Mutations in a nanobody directed at bacterial L-fucose mutarotase

The nanobody covered a largely helical surface of bacterial L-fucose mutarotase, where aromatic side chains lay among glutamines, glutamates and lysines. All effects on binding described here, like the structures themselves, came from computational prediction and were not measured in a laboratory.

Target sequence: MQQYALTLDLKDDPQLIVEYEHYHQQVWPEVLAAIRHVGVLEMKIFRTGNRMFMLMETSDDYDPQRAAEYFQSDAKSQQWEKLMDKFQQRIVGAPADVKWVAMDCCFQLSGQ

Starting nanobody sequence: EVQLVESGGGLVQAGGSLRLSCVASGITVSESVLAWYRQPPGNERDWVATIHGETIVYADSVKGRFTVSRDNAKNTLYLQMNSLEPEDTATYYCWDALDDIWGQGTLVTVSS

Predicted complex (target, then binder):
Amino acid sequence: MQQYALTLDLKDDPQLIVEYEHYHQQVWPEVLAAIRHVGVLEMKIFRTGNRMFMLMETSDDYDPQRAAEYFQSDAKSQQWEKLMDKFQQRIVGAPADVKWVAMDCCFQLSGQ
Amino acid sequence: EVQLVESGGGLVQAGGSLRLSCVASGITVSESVLAWYRQPPGNERDWVATIHGETIVYADSVKGRFTVSRDNAKNTLYLQMNSLEPEDTATYYCWDALDDIWGQGTLVTVSS
């Protein structure tokens, strides 16, 4: 099992944040299926203010590049991403084609 | 090329019901991400509800009172508004999220 930590911001507008959270109460079935198809076993998104953190657990054969290619080819996933653009704000300095920015693990207790 | 035309607005007493229509052209409502927004007099547009496929998400303020539906044969989106309150007074807009196209709006006035 692999873990991935990612960050993204929301636009700092309380109304948009509420709308964003409502969409995540009933994520489209096609989007959920695509996420599972690429090997994501669990996904949690945490928020404080307009800052978000995603923790993913994946299968051992999960490959971020292959997953990205799958989502780009999946029409429903692309429609979902376009809707999310209304609410999301890019991390300063992120590459132009990246929304969720990968985070480095800088401390792990169990390796002590 | 994409056009959205709302209709069905009018004056209604508190506690009453009204059904709004949004007739689409240039898109297929069953393949689209469509939403209802409303703009109360002197205020910003507020999100009401969004539909994609079988998934419908509602704002808290209308949940249980408003119902979104569509008629694919007529390429039309509906908003059934029940238990109307004076606070529901607004111009109601249909929005096509994928093309970022708005209708002209239809005025709903709820009298006490």

Residues were numbered sequentially along each chain, without an antibody numbering scheme. In the starting model, binder V33, W47, T50, H52, T55, V57 and D60 gathered around an aromatic patch formed by target H22, Y23 and W28. Binder Y37, H52, W95 and L98 met a lysine-rich stretch bearing target K76, Q79, K82 and K86. Each design was made from and compared with the template, meaning the best design so far, which was initially the starting nanobody.

(1) The design carrying T50W and L98D was predicted to bind much more weakly than the template. In CDR2, T50 had packed against target Y23 and hydrogen-bonded to it, while L98 in CDR3 had rested on target Q79 and K82. The mutant could not be placed reliably. Tryptophan may have crowded the threonine's site, or aspartate may have lacked the leucine's nonpolar surface.

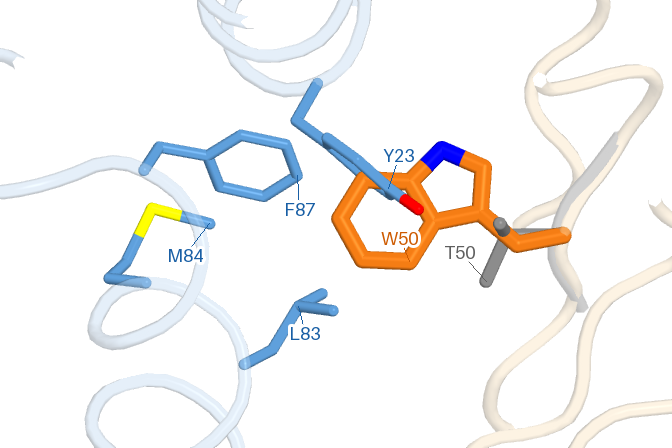
T50W laid onto the template's pose near target Y23, L83, M84 and F87, with the old side chain gray, the new one orange and target residues blue. Only one of the repeated predictions is pictured each time, with dashes for its possible hydrogen bonds; some don't hold up in repeat predictions, and the text doesn't count them.

(2) With W95F and L98I, both in CDR3, predicted binding was weaker. W95 had lain against target K86, and L98 had supplemented its packing with a backbone hydrogen bond to target K82. No dependable arrangement emerged for the mutant. Both replacements were still hydrophobic, so size or branching may have mattered at one or both positions.

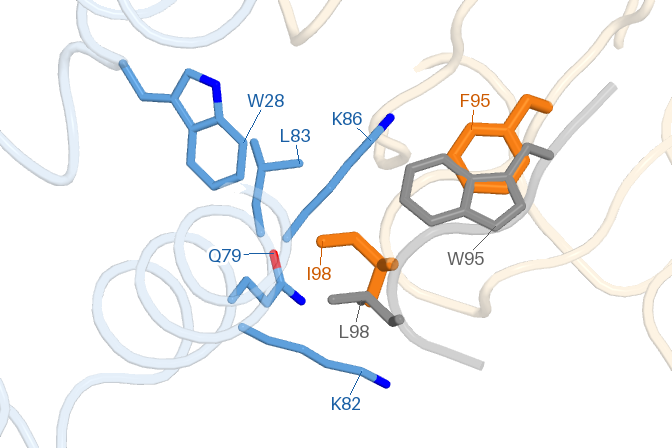
L98I and W95F with target W28, Q79, K82, L83 and K86.

(3) The CDR2 pair V57G and A59V gave a design expected to bind more weakly. V57 had packed against target H22, which binder A59 only grazed, and the mutant's position on the target was uncertain. Glycine plausibly left the histidine ring uncovered, although the added bulk at binder position 59 could also have contributed.

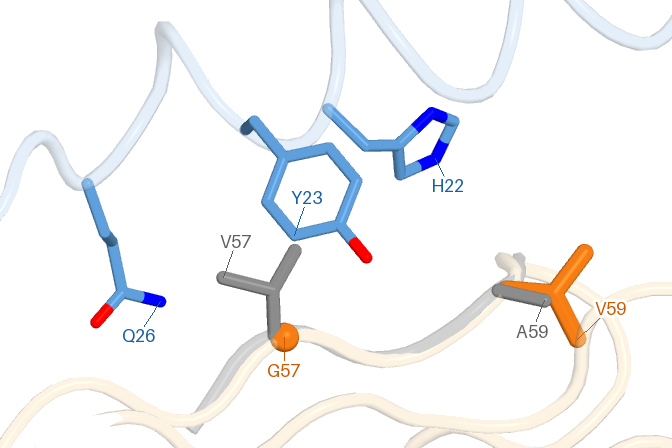
V57G and A59V on the template's pose, beside target H22, Y23 and Q26.

(4) Combining T55V in CDR2 with A97V in CDR3 weakened predicted binding. T55 had sat against target Q26 and W28, whereas A97 had scarcely reached target L83. The new contacts could not be established. Valine resembles threonine in shape but lacks its hydroxyl, so lost polarity was one possible cause and crowding in CDR3 another.

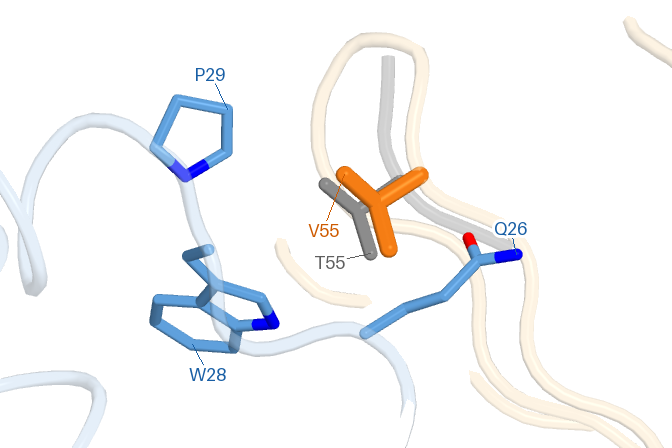
T55V with target Q26, W28 and P29.

(5) After the CDR2 mutations H52F and Y58S, the nanobody was predicted to bind far more weakly. H52 had packed against target W28 and K76 and hydrogen-bonded to target K76 and Q79, while Y58 only brushed target H22. Phenylalanine cannot form those hydrogen bonds, which made H52F the likelier cause, but there was no trustworthy model of the complex to confirm this.

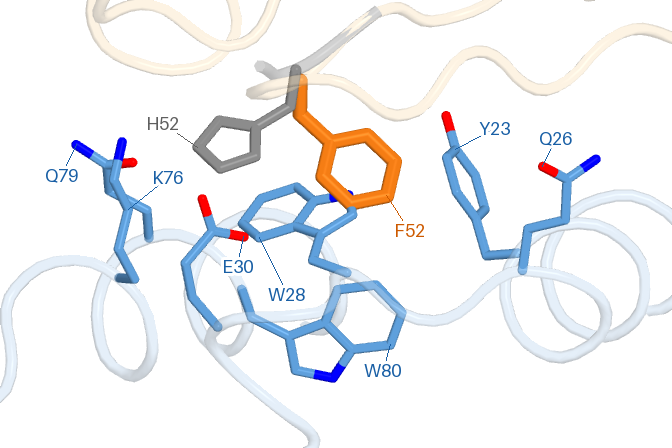
H52F on the template's pose, among target residues including W28, K76 and Q79.

(6) V57N together with Y58F led to much weaker predicted binding. The mutant had no well-defined placement. Y58F removed only a hydroxyl from a marginal contact, whereas V57N put a polar amide where a hydrophobic side chain had met target H22, probably the more disruptive change.

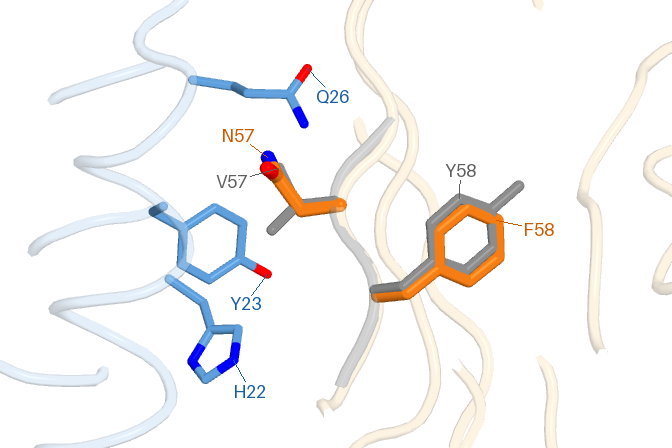
V57N and Y58F on the template's pose, with target H22, Y23 and Q26.

(7) A design with only E31Q, in CDR1, was predicted to bind much more weakly. E31 had made just glancing contact with target K76 and Q79, yet the mutant could not be positioned with confidence. Glutamine keeps the size of glutamate without its charge, suggesting that longer-range attraction to the target's lysines had been lost.

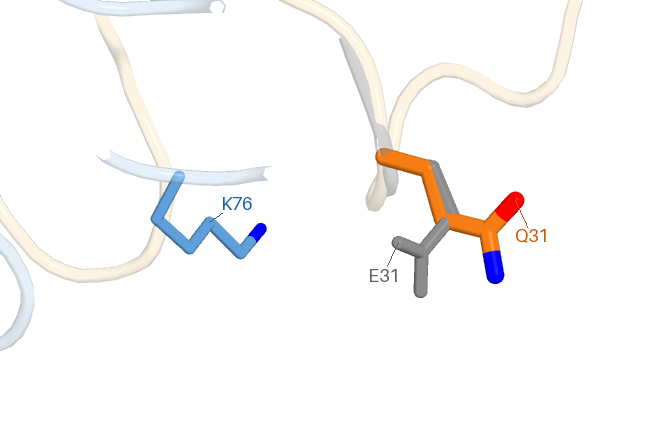
E31Q on the template's pose, near target K76.

(8) E31D left predicted binding about the same, and the template was retained. The shorter side chain still grazed target Q79 but no longer reached target K76. Negative charge therefore seemed to matter more here than length or direct contact.

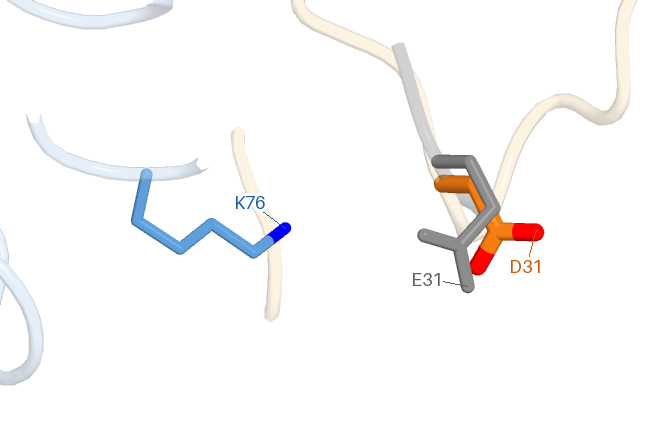
E31D near target K76.

(9) Pairing Y58F with L98K produced a design expected to bind far more weakly. No reliable complex was obtained. Y58 had been peripheral, but L98 had lain against target Q79 and K82, where a lysine would bring positive charge to an already positive surface. Repulsion was a reasonable inference, although L98K was not tested alone.

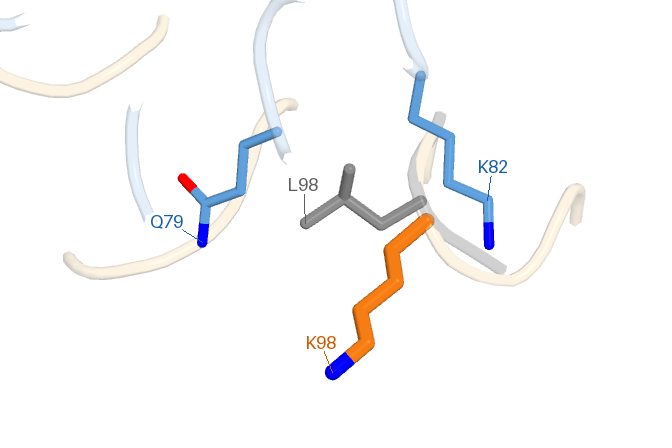
L98K on the template's pose, beside target Q79 and K82.

(10) With W95Q and L98E, the nanobody was predicted to bind much more weakly. The hydrophobic CDR3 side chains that had covered target Q79, K82 and K86 became polar, and the binding geometry was left unresolved. Glutamate might seem suited to a neighbouring lysine, but any such attraction apparently did not offset the cost of this pair.

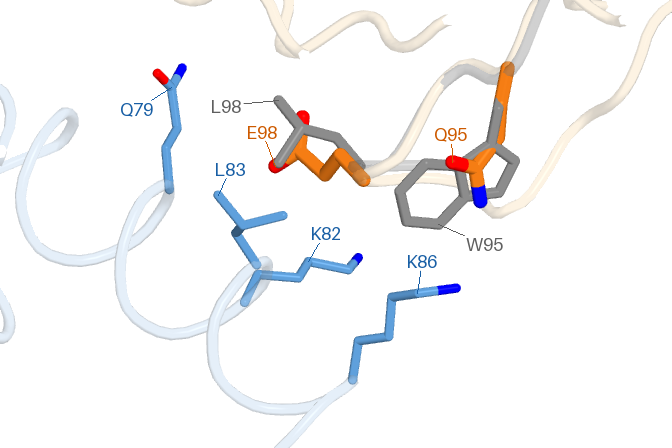
L98E and W95Q on the template's pose, with target Q79, K82, L83 and K86.

(11) E31N made predicted binding far weaker. The light contacts with target K76 and Q79 gave way to an uncertain placement. Both neutral amides had now fared badly while aspartate was tolerated, supporting a need for negative charge at binder position 31.

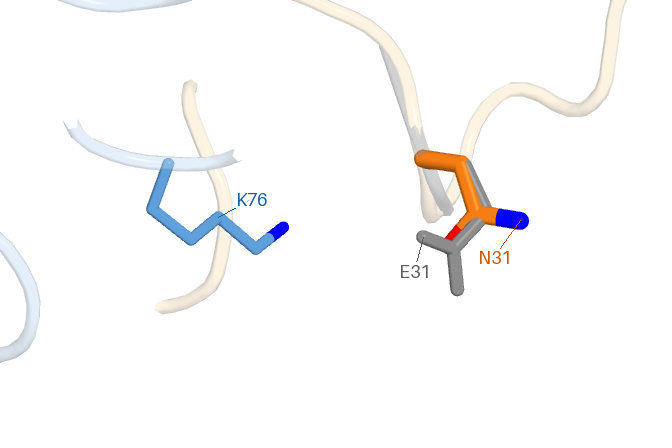
E31N on the template's pose, near target K76.

(12) The Y58G design was predicted to bind more tightly and became the template. Tyrosine and glycine alike hardly reached target H22, so direct contacts did not explain the gain. Removing the ring, or freeing the backbone, may have let CDR2 settle better against the target.

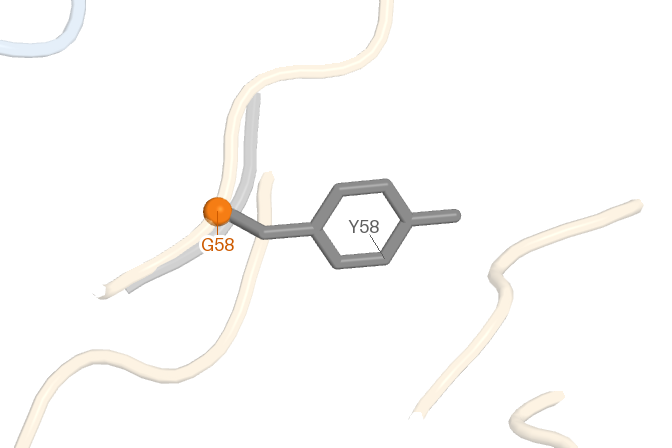
Y58G, with no target residue close enough to be drawn.

(13) Adding S32A in CDR1 and G53D in CDR2 tightened predicted binding, and both were carried forward with Y58G. Binder position 32 had no consistent target contact before or after. G53 had none either, and the new aspartate lay near target E30, a like charge that would ordinarily be unfavorable. The contacts did not account for the improvement, and neither mutation could be credited separately.

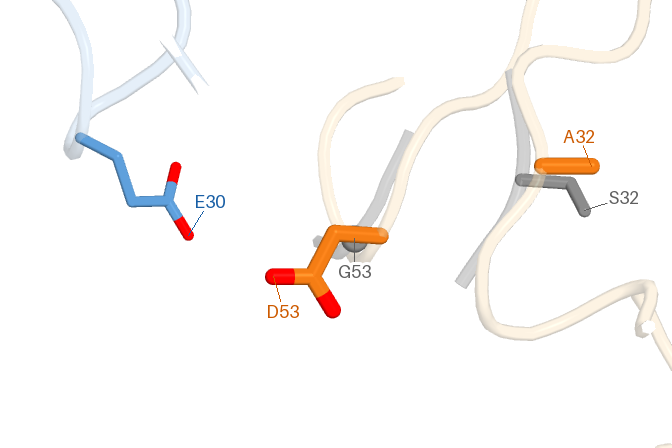
G53D and S32A with target E30.

(14) D53K combined with A97V was predicted to bind much more weakly. Lysine offered a charge complementary to target E30, but no credible complex resulted. It may have been repelled by nearby target K76. Alternatively, valine may have fitted poorly where A97 had skimmed target L83, a possibility also consistent with design 4.

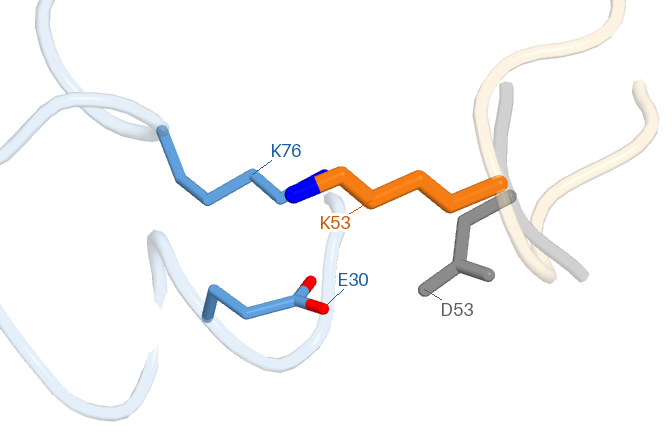
D53K on the template's pose, with target E30 and K76.

(15) On its own, T50A gave weaker predicted binding. Alanine preserved the packing against target Y23 but lost the hydrogen bond. Taken with design 1, this suggested that the site suited a small side chain bearing a hydroxyl.

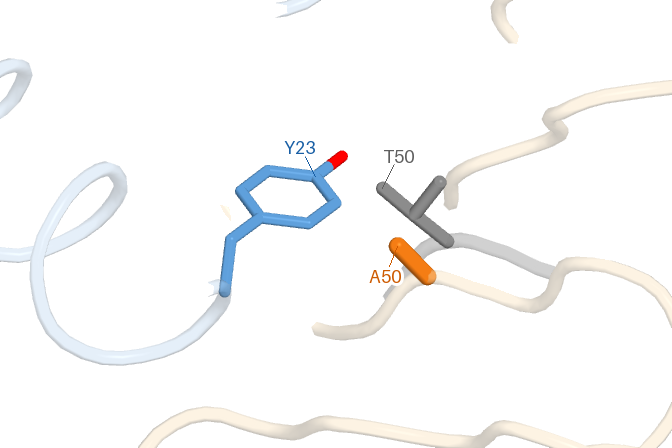
T50A beside target Y23.

(16) The adjacent CDR2 mutations I56V and V57N yielded a design expected to bind far more weakly. Binder position 56 lost its backbone hydrogen bond to target Q26. Whereas V57 had packed against target H22 and Y23, asparagine retained only the Y23 packing and hydrogen-bonded to the backbone of target Q26. New packing of binder W47 on target Y23 and binder D60 on target H22 did not compensate. As in design 6, a polar residue at position 57 was a plausible liability.

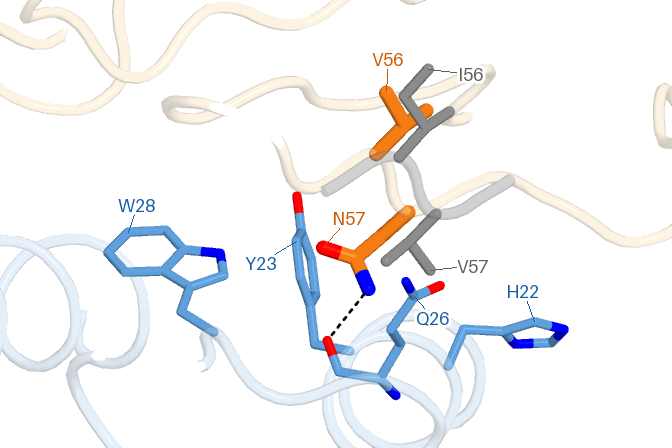
V57N and I56V with target H22, Y23, Q26 and W28.

(17) Predicted binding was essentially unchanged by I56L, which was not adopted. Leucine kept the hydrogen bond to target Q26. That bond came from the binder's backbone, which probably explained why a similar side chain served equally well.

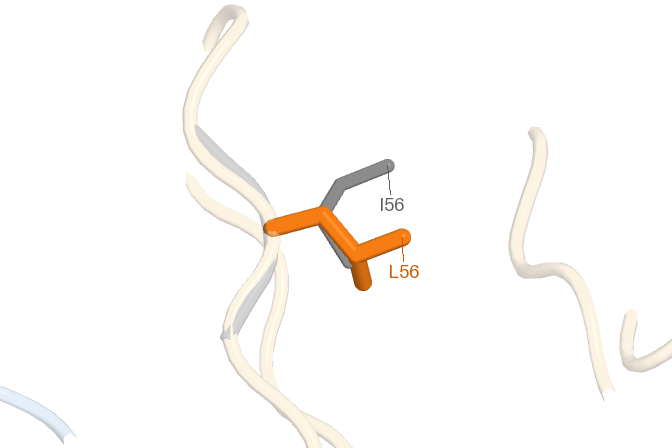
I56L, with no target residue near enough to be shown.

(18) With V57I and W95Q, the nanobody was predicted to bind more tightly, and both mutations entered the template. Isoleucine maintained the packing against target H22 and Y23 and extended it to Q26. Glutamine gave up the tryptophan's packing against target L83 and K86, keeping only slight contact with K86. Elsewhere, binder Y37 gained a hydrogen bond to target K86, the backbone of binder G58 gained one to target H22, and binder D99 formed a salt bridge with target K82. Fuller hydrophobic coverage, room for CDR3 to adjust, or both may have helped. The tolerance of W95Q here also cast suspicion on L98E in design 10, although the templates differed.

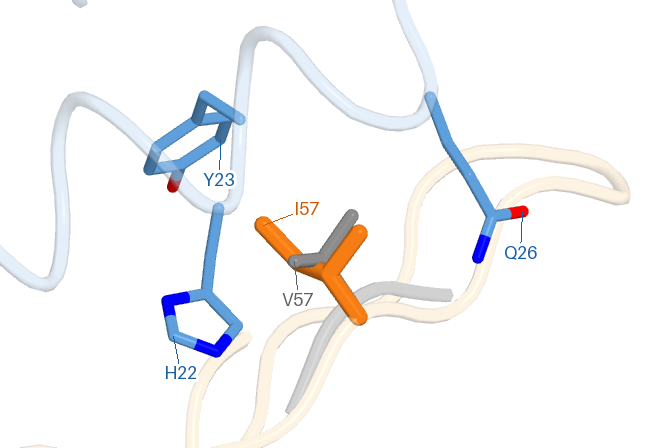
V57I with target H22, Y23 and Q26.

(19) H52S and I57Q together were predicted to weaken binding greatly. Serine kept the contact with target W28 and the hydrogen bond to target K76, but no longer packed against that lysine. Glutamine hydrogen-bonded to the backbone of target Y23 and Q26, while its packing shrank to Y23 alone. Binder I56 and G58 lost their backbone hydrogen bonds to target Q26 and H22, respectively. These losses apparently outweighed new packing of binder W47 on target Y23 and a salt bridge from binder D53 to target K76.

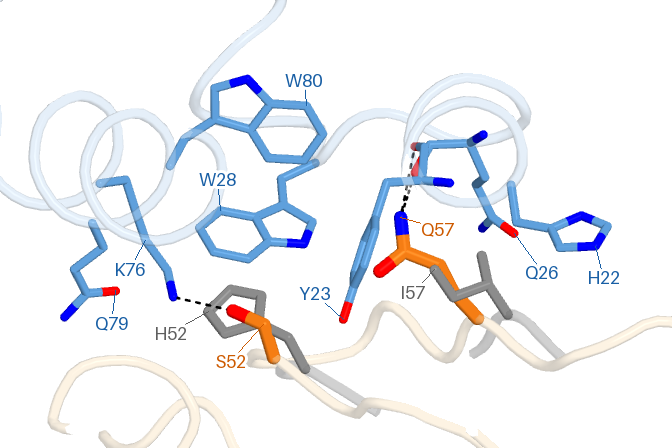
I57Q and H52S among target residues including H22, Y23, Q26, W28 and K76.

Design 18 was the best overall, carrying S32A, G53D, V57I, Y58G and W95Q. It was predicted to bind much more tightly than the starting nanobody, and its interface was modelled with moderate confidence.

Final nanobody sequence: EVQLVESGGGLVQAGGSLRLSCVASGITVSEAVLAWYRQPPGNERDWVATIHDETIIGADSVKGRFTVSRDNAKNTLYLQMNSLEPEDTATYYCQDALDDIWGQGTLVTVSS

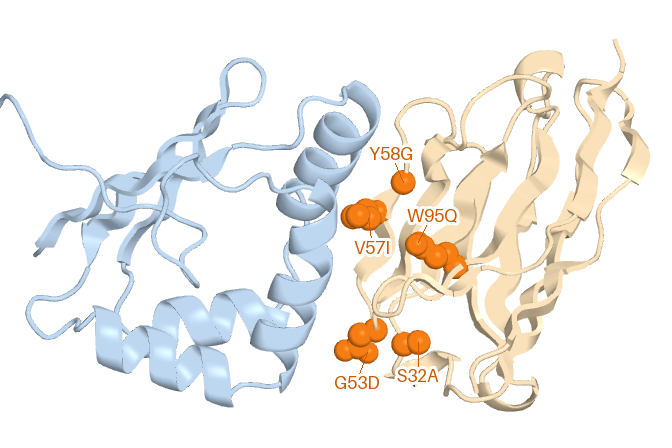
The whole final complex, with the target pale blue, the binder pale orange and side chains that differ from the start shown as orange spheres.

On the target's aromatic patch, the predictions favored close packing by CDR2: a branched hydrophobic residue at binder position 57 against target H22 and Y23, a small hydroxyl-bearing residue at 50 for target Y23, and a hydrogen-bonding ring at 52 between target W28 and K76. Glycine was preferred to tyrosine at binder position 58, and the backbone at 56 and 58 bonded to target Q26 and H22. Binder V33, T55 and the framework residues Y37, W47 and D60 supported this interface.

Along the target's lysine-rich stretch, the predictions favored an acidic residue at binder position 31 and leucine at 98, with binder D99 pairing with target K82. Tryptophan at binder position 95 was dispensable, at least alongside V57I. The predictions argued against neutral amides at position 31 and loss of the hydroxyl at 50. Less firmly, because the mutations came in pairs, they also disfavored glycine or polar residues at 57, charges at 98, added bulk at 50 or 97, and replacement of H52.